The target is an archaeal protein containing a ChlI/MoxR AAA lid domain, and the sequence used here may represent only one domain of it. Its binding site combines a largely nonpolar helical surface with loops bearing polar, charged and aromatic side chains. The binder is a 78-residue miniprotein that lays two helices across this site.

Target sequence: MPLSEEHRKYALKLVSATRPKEGNIASQYLDYGASPRASIGLVLAAKARALIQGRNYVSQKDVEAMAYPVLRHRIILNFESERKGTSPDEVIEKIIGGV

Starting binder sequence: SKKKRLKQARKFAKEMQELNEENEAWQERQIRRNARRRGRGGRRRYRRLLRKVRRNNKGLSREYRKMAKQVEKMLKKW

Computed backbone of the complex, before any changes:
Amino acid sequence: MPLSEEHRKYALKLVSATRPKEGNIASQYLDYGASPRASIGLVLAAKARALIQGRNYVSQKDVEAMAYPVLRHRIILNFESERKGTSPDEVIEKIIGGV
Amino acid sequence: SKKKRLKQARKFAKEMQELNEENEAWQERQIRRNARRRGRGGRRRYRRLLRKVRRNNKGLSREYRKMAKQVEKMLKKW
């Protein structure tokens, strides 16, 4: 199943955006983000989604859809976000909207 | 063949678990390094963060097993 450089780059952007840096969304909500290698996992999960849906190609929607199950378990909320009841999926949604 | 496709599905599941373990190790290193530099409080906070990392690893492993089963089911139809 072919994987475009575009989709790999997009996965890298999402994963990188989970790591706290000055001024980014992650710094507001997270203590720790996903490792850089998580982008490989996201690509593999997107391929699996395409297969399960009967497709022989991956779309950006596959990468976005798999961002939730993959990154939900790879990010750690900071104390303030936990106190407010912020969910990991809410943070992932903001990150997707920001890239 | 169906046998070959099932072997691919199992290889996929193994790769995902290996990446999950690599992420866990990476996060543990970040937490340890940060605790030395920033004085994030006592060993209770450090241990709490490590428990969260491990809980996340279990959650991700469950997601990957579920996905692998779906892939196997799809490939059996072919």

All structures are predictions, and every binding outcome is inferred from them rather than measured. Each candidate adds mutations to the parent, the best binder up to that point, which is initially the starting design.

The first candidate, p.Glu63Asp/p.Val71Ile, alters the binder's second helix, where Glu63 rests on target Pro69 and forms a salt bridge with target Arg72, and Val71 touches target Ala48 and Ile52. Predicted affinity falls, so the parent stays. The shorter Asp63 only grazes target His73, while Ile71 keeps target Ile52 alone. Lost reach at position 63 may be responsible, although the extra bulk at 71 could also contribute.

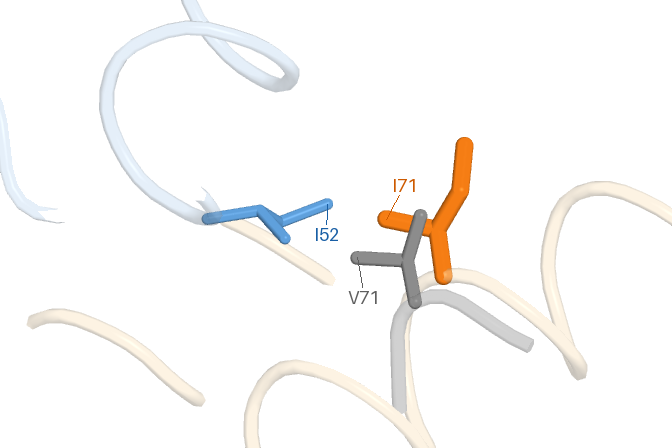
Binder mutation p.Val71Ile beside target Ile52, with the old binder overlaid on the new pose, the old side chain gray, the new one orange and the target blue. Throughout, dashed lines are the polar contacts of just the one model drawn; the text counts only contacts that most of the models share.

In p.Met16Ile/p.Gln70Arg, the replaced methionine lies against target Leu44 and Ala45, and the glutamine against target Ile52. The result is a fall in predicted affinity. Ile16 retains the methionine's partners, but Arg70 finds no stable contact. A charged group probably suits this nonpolar patch poorly, and the branched isoleucine may fit less comfortably than flexible methionine.

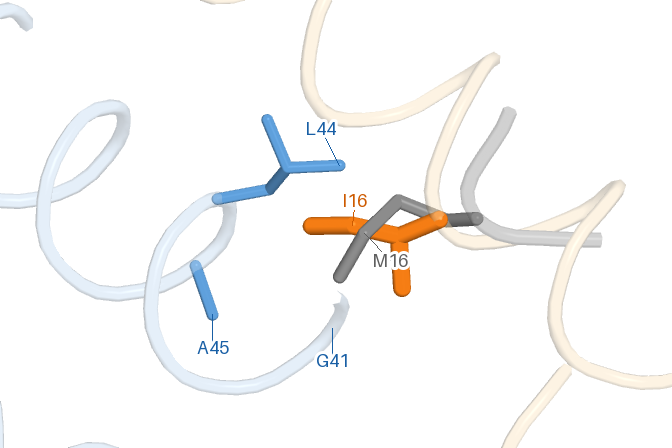
Binder mutation p.Met16Ile with target Gly41, Leu44 and Ala45.

The candidate p.Met16Arg/p.Asn56Ser changes the same methionine together with Asn56, which touches target His73 and hydrogen-bonds to the backbone of target Ile75. Predicted affinity falls sharply. The binder can no longer be placed reliably, so its new contacts are unknown. Forcing a charge against target Leu44 and Ala45 is a plausible cause, but its effect cannot be separated from that of the serine.

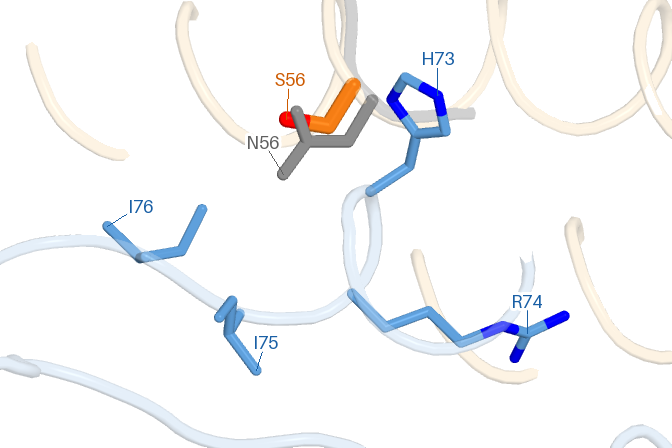
Binder mutation p.Asn56Ser with target His73, Arg74, Ile75 and Ile76.

With p.Leu49Lys/p.Met67Asn, polar residues replace a leucine that meets target Tyr32 and a methionine that spans target Ala45, Ala48 and Met66. There is a large fall in predicted affinity, and no dependable binding mode emerges. Both mutations remove hydrophobic surface from the interface, which probably weakens the drive to associate.

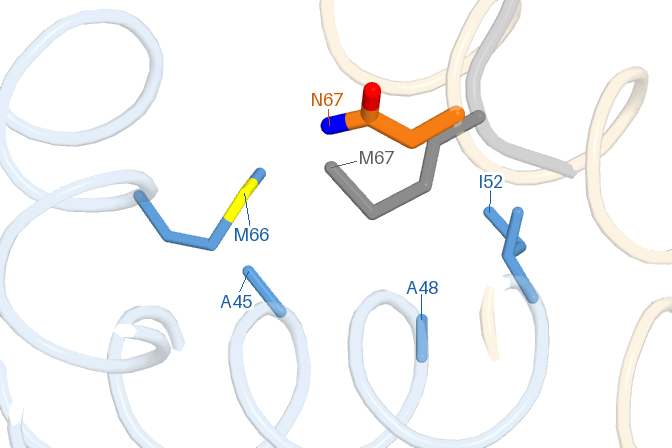
Binder mutation p.Met67Asn with target Ala45, Ala48, Ile52 and Met66.

Next, p.Asn56Ala/p.Leu60Phe removes the amide bonded to target Ile75 and enlarges a leucine seated on target Val70, His73 and Arg74. Predicted affinity falls. Phe60 keeps the same neighbours, whereas Ala56 still touches target His73 but loses the backbone bond. New contacts elsewhere, including binder Val53 with target Ile76, apparently fail to offset the missing amide or the bulk of the ring.

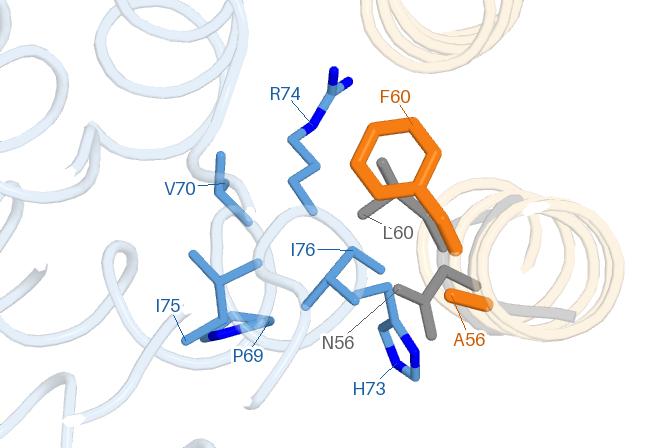
Binder mutations p.Asn56Ala/p.Leu60Phe with target Pro69, Val70 and His73 to Ile76.

In the first helix, p.Glu15Ile/p.Gln30Leu replaces a glutamate that only brushes target Leu44 and a glutamine lying on target Tyr32. Predicted affinity is essentially unchanged, and the parent is retained. Ile15 now sits against target Leu44, and Leu30 maintains the tyrosine contact. Meanwhile, binder Glu22 loses its salt bridge to target Arg37 and takes over a hydrogen bond to target Ser35 from binder Asn23. The gains and losses may simply cancel.

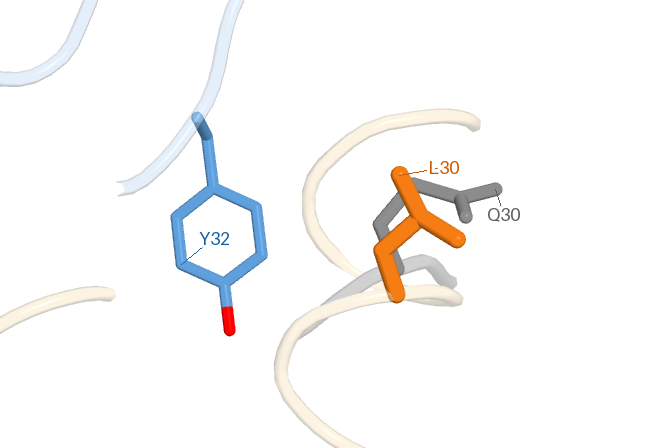
Binder mutation p.Gln30Leu beside target Tyr32.

Both residues changed in p.Gln27Ser/p.Asn56Asp hydrogen-bond to the target's backbone, Gln27 at target Gly33 and Arg74, and Asn56 at target Ile75. Here predicted affinity falls steeply. Ser27 scarcely reaches target Arg74, while Asp56 stays on target His73 and bonds to it through its own backbone. The salt bridge from binder Lys52 to target Glu82 also disappears. Serine is probably too short to link the two target loops, and the aspartate side chain cannot donate a hydrogen bond as an amide does.

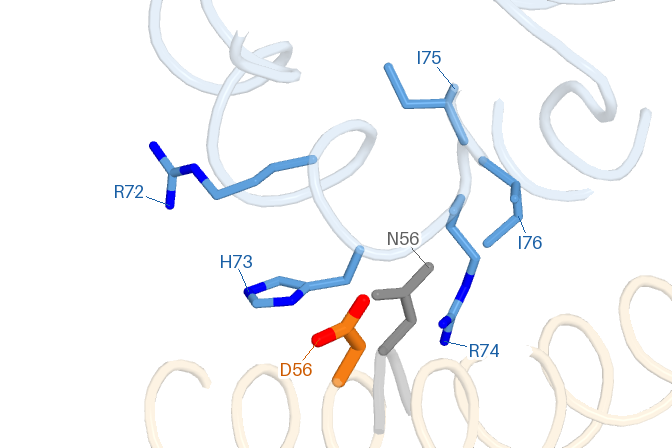
Binder mutation p.Asn56Asp with target residues Arg72 to Ile76.

The pair p.Asn23Leu/p.Glu63Ser removes an asparagine that hydrogen-bonds to the backbone and side chain of target Ser35 and touches target Arg74, along with the glutamate paired with target Arg72. Predicted affinity falls far below the parent's. Leu23 lies among target Arg37, Ala38 and Arg74 without those hydrogen bonds, and Ser63 makes no lasting contact. Binder Gln27 and Asn56 also lose bonds to the target's backbone, suggesting a wider disturbance of the polar network.

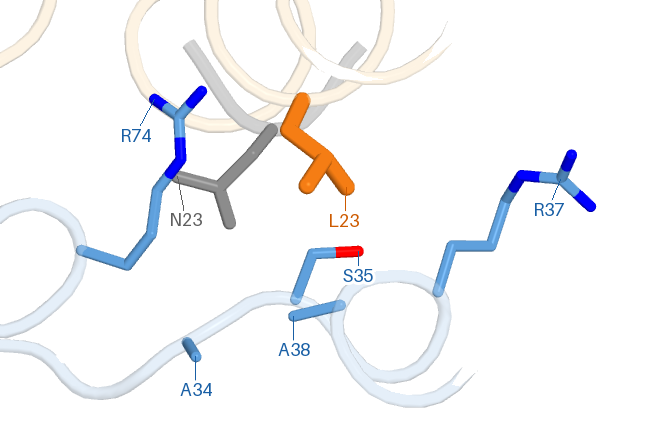
Binder mutation p.Asn23Leu with target Ala34, Ser35, Arg37, Ala38 and Arg74.

In p.Glu22Asp/p.Trp26His, smaller residues replace the glutamate paired with target Arg37 and the tryptophan covering target Arg19, Ala34, Ser35 and Pro36. A fall in predicted affinity follows. Asp22 preserves the salt bridge but not the packing, and His26 touches only target Ser35. The reduced coverage is the likely cost, since histidine offers much less surface than tryptophan.

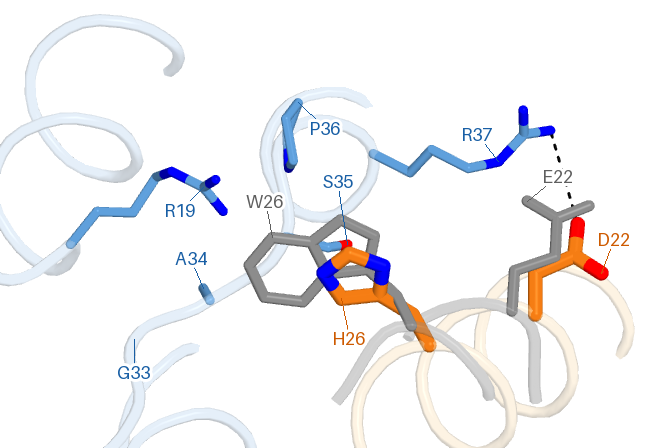
Binder mutations p.Glu22Asp/p.Trp26His with target Arg19 and Gly33 to Arg37.

The candidate p.Met16Asn/p.Glu22Tyr revisits the methionine on target Leu44 and Ala45 and the glutamate on target Arg37. Its predicted affinity falls. Asn16 reaches only target Leu44, while Tyr22 leans on target Ser35 and Arg37 without pairing charges. A short polar group on the nonpolar helix and the removal of the acid could each contribute.

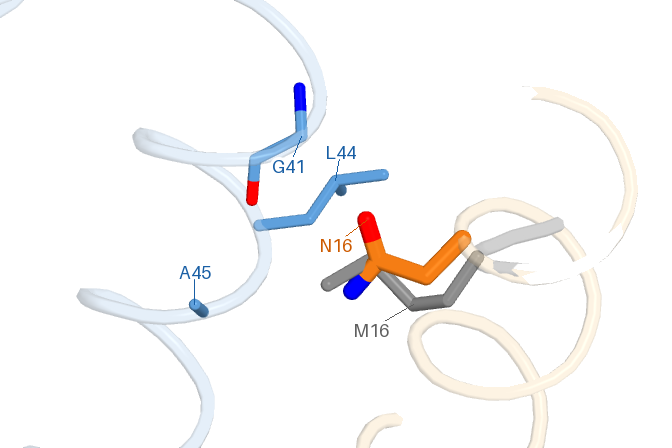
Binder mutation p.Met16Asn with target Gly41, Leu44 and Ala45.

With p.Glu22Thr/p.Gln30Met, the partners of target Arg37 and Tyr32 change together. Predicted affinity falls relative to the parent. Thr22 and Met30 each keep their neighbour, but the salt bridge is gone. Since p.Glu15Ile/p.Gln30Leu loses that bridge at no net cost, glutamate's value may lie in being able to reach either Arg37 or Ser35 of the target.

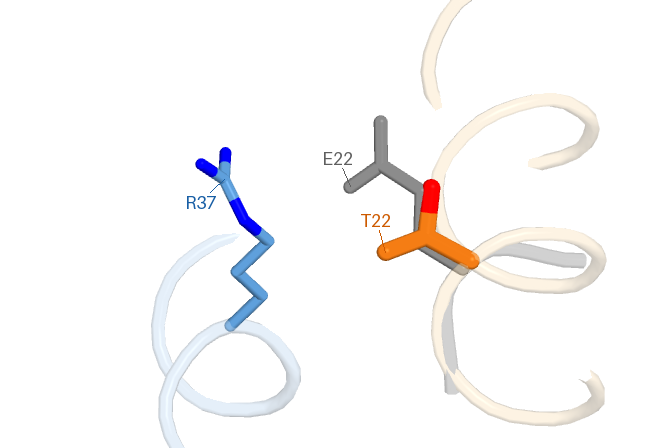
Binder mutation p.Glu22Thr beside target Arg37.

In p.Asn23Leu/p.Ile31Leu, leucines replace the asparagine bonded to target Ser35 and an isoleucine resting on target Tyr32. This candidate also falls in predicted affinity. Leu23 again settles among target Arg37, Ala38 and Arg74, Leu31 loses the tyrosine, and binder Trp26 loses target Arg19 and Ala34. Both the missing hydrogen bonds and the looser packing probably matter.

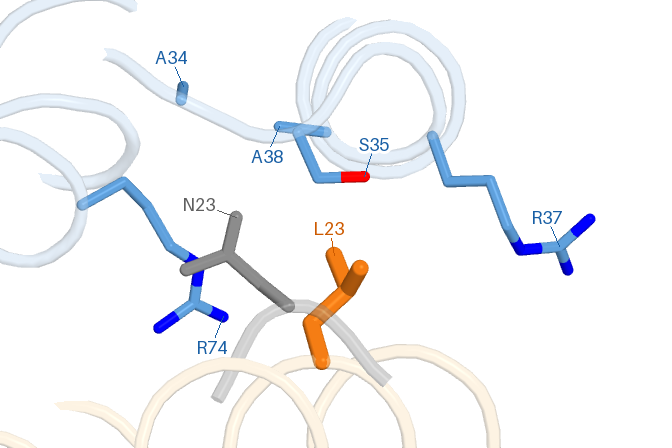
Binder mutation p.Asn23Leu among target Ala34, Ser35, Arg37, Ala38 and Arg74.

The mutations p.Ile31Lys/p.Lys52Gly affect that same isoleucine on target Tyr32 and the lysine that pairs with target Glu82. Predicted affinity falls heavily, and the modelled complex is too uncertain for contacts to be assigned. Possible causes include a charge beside the aromatic ring, the removal of an ion pair and glycine's tendency to destabilise helices.

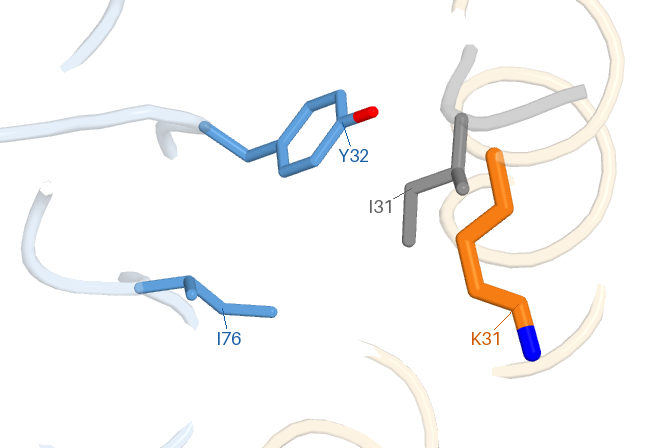
Binder mutation p.Ile31Lys with target Tyr32 and Ile76.

Next, p.Gln30Leu/p.Met67Ile replaces the glutamine on target Tyr32 and the methionine on target Ala45, Ala48 and Met66. Predicted affinity falls. Leu30 holds its contact, but Ile67 merely skims target Ala48, Ile52 and Met66. Because Leu30 also appears in a neutral candidate, the shorter reach of isoleucine is the likelier explanation, though it is not tested alone.

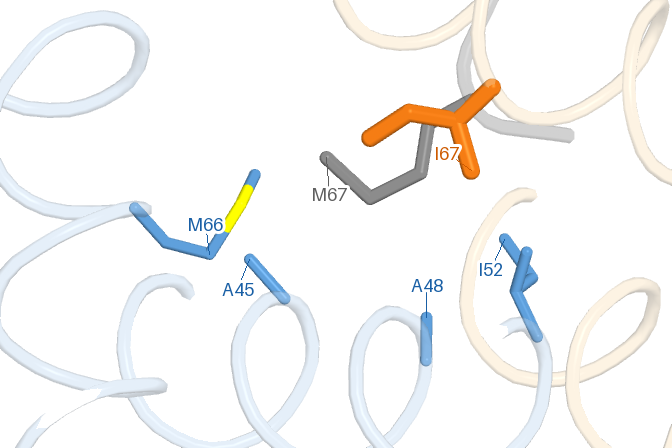
Binder mutation p.Met67Ile with target Ala45, Ala48, Ile52 and Met66.

The candidate p.Asn23Leu/p.Arg40Gly changes the asparagine bonded to target Ser35 and an arginine in the binder's loop that has no persistent target partner. Predicted affinity falls markedly, leaving no trustworthy placement of the binder. Every candidate carrying Leu23 fares poorly, consistent with a need for hydrogen bonding there, although a more flexible loop may add to the loss.

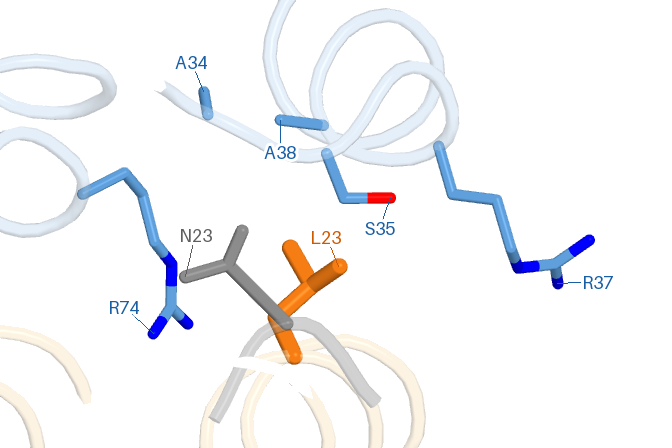
Binder mutation p.Asn23Leu near target Ala34, Ser35, Arg37, Ala38 and Arg74.

In p.Asn34Asp/p.Leu60Gln, the original asparagine hydrogen-bonds to target Tyr32 and the leucine sits on target Val70, His73 and Arg74. Predicted affinity rises, and this candidate becomes the parent. Asp34 keeps the hydrogen bond and now also presses against the tyrosine. Gln60 remains on target His73 and bonds to the backbone of target Pro69. Binder Glu63 gains packing and a hydrogen bond with target His73, while binder Asn56 gives up its bond to target Ile75. Glutamine plausibly satisfies a backbone group that leucine cannot, but either mutation could supply the benefit.

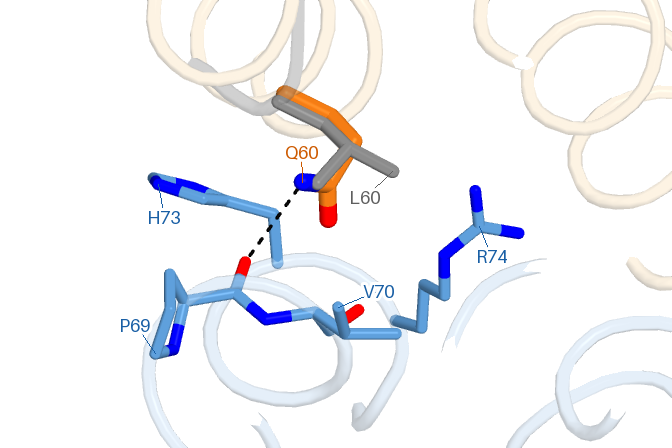
Binder mutation p.Leu60Gln with target Pro69, Val70, His73 and Arg74.

On this new parent, p.Arg5Lys/p.Asn57Thr changes two residues that lack any stable contact with the target. There is a rise in predicted affinity, and both mutations are carried forward. Lys5 remains unengaged, whereas Thr57 hydrogen-bonds to target Arg74, which also gains a bond from binder Gln27. Better coordination of this arginine is the likely reason, although an indirect effect of Lys5 is not excluded.

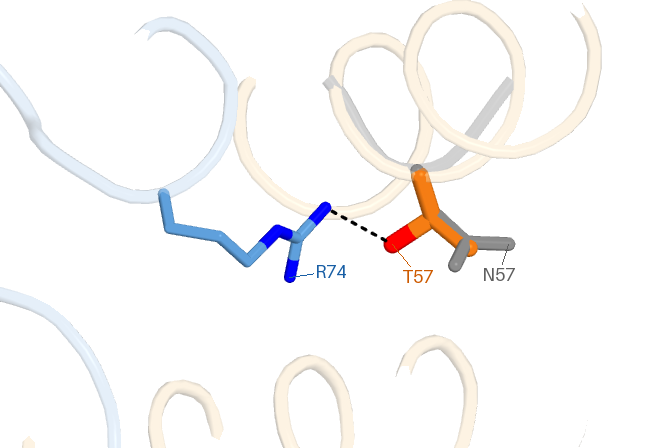
Binder mutation p.Asn57Thr beside target Arg74.

The pair p.Ile31Lys/p.Asn56Ser replaces the isoleucine on target Tyr32 and the asparagine that, in the current parent, touches target His73 and bonds to its backbone. Predicted affinity falls sharply, and the binder's position becomes uncertain. Each mutation appears in an earlier candidate with the same outcome, so both a charge at 31 and a shortened side chain at 56 are suspect, though neither is isolated.

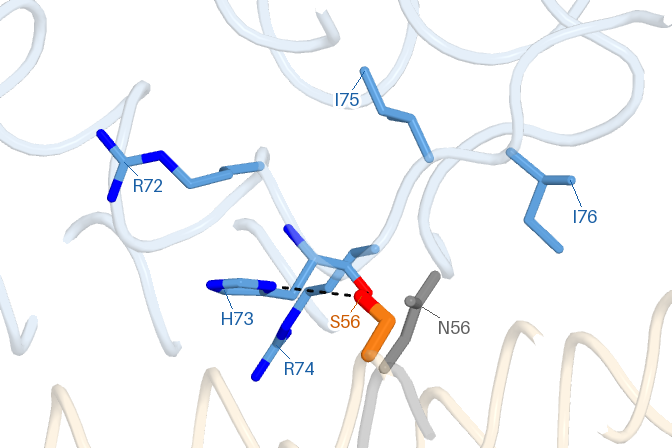
Binder mutation p.Asn56Ser with target residues Arg72 to Ile76.

With p.Glu15Leu/p.Gln30His, the mutations affect the glutamate at the edge of target Leu44 and the glutamine on target Tyr32. Predicted affinity falls, and the parent stands. Leu15 and His30 both pack against those partners, so the local contacts do not explain the result. Further away, binder Gln27 and Thr57 lose their recently gained bonds to target Arg74 as binder Tyr64 engages it, an exchange that may be unfavourable.

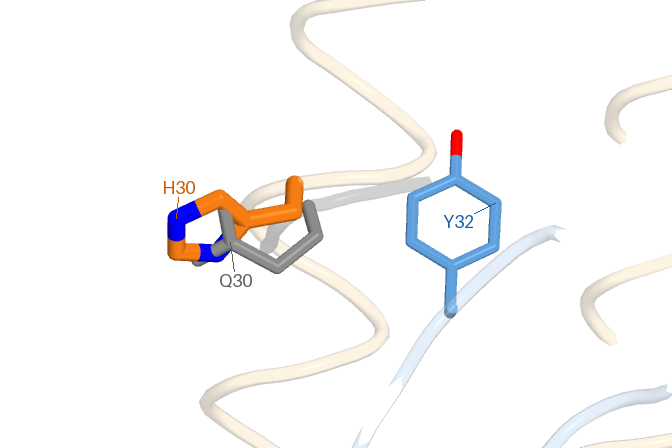
Binder mutation p.Gln30His beside target Tyr32.

The best design overall therefore carries p.Arg5Lys/p.Asn34Asp/p.Asn57Thr/p.Leu60Gln. Its predicted affinity is far above that of the starting design, and its interface is modelled with confidence.

Final binder sequence: SKKKKLKQARKFAKEMQELNEENEAWQERQIRRDARRRGRGGRRRYRRLLRKVRRNTKGQSREYRKMAKQVEKMLKKW

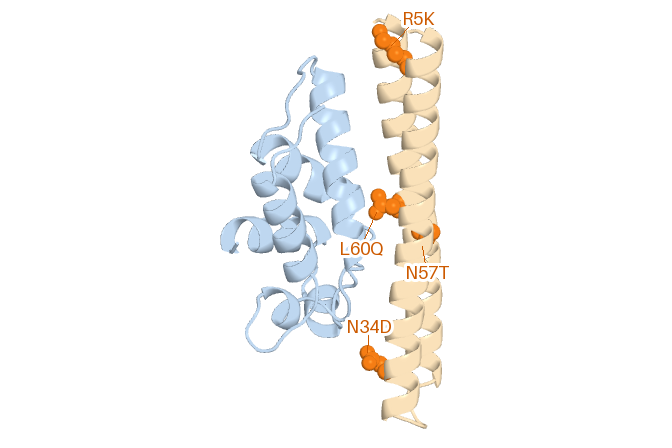
The whole final complex, with the target pale blue, the binder pale orange and the side chains that differ from the start as orange spheres.

The predictions favour a binder that meets the target's nonpolar helical surface, from Ile40 to Ile52, with hydrophobic side chains. Binder Phe12, Met16, Leu19, Met67, Val71, Met74, Leu75 and Trp78 provide these, with long, flexible methionine apparently preferred at 16 and 67. Nearer the loops, they favour a broad aromatic ring at binder position 26, over target Ala34 to Pro36, and isoleucine at 31 against target Tyr32, which also hydrogen-bonds with binder Asp34.

Elsewhere, the predictions favour polar groups of suitable length: binder Glu22 and Asn23 around target Ser35 and Arg37, the amides of binder Gln27, Asn56 and Gln60 on the target's backbone, and binder Thr57 on target Arg74. Binder Arg45, Lys52 and Glu63 complement the charges of target Asp31, Glu82 and Arg72, respectively. Because the mutations come in pairs, individual preferences remain inferences. Within that limit, the predictions argue against polar or charged residues at binder positions 16, 31 and 67, leucine at 23, and smaller side chains at 22, 26, 27, 56 and 63.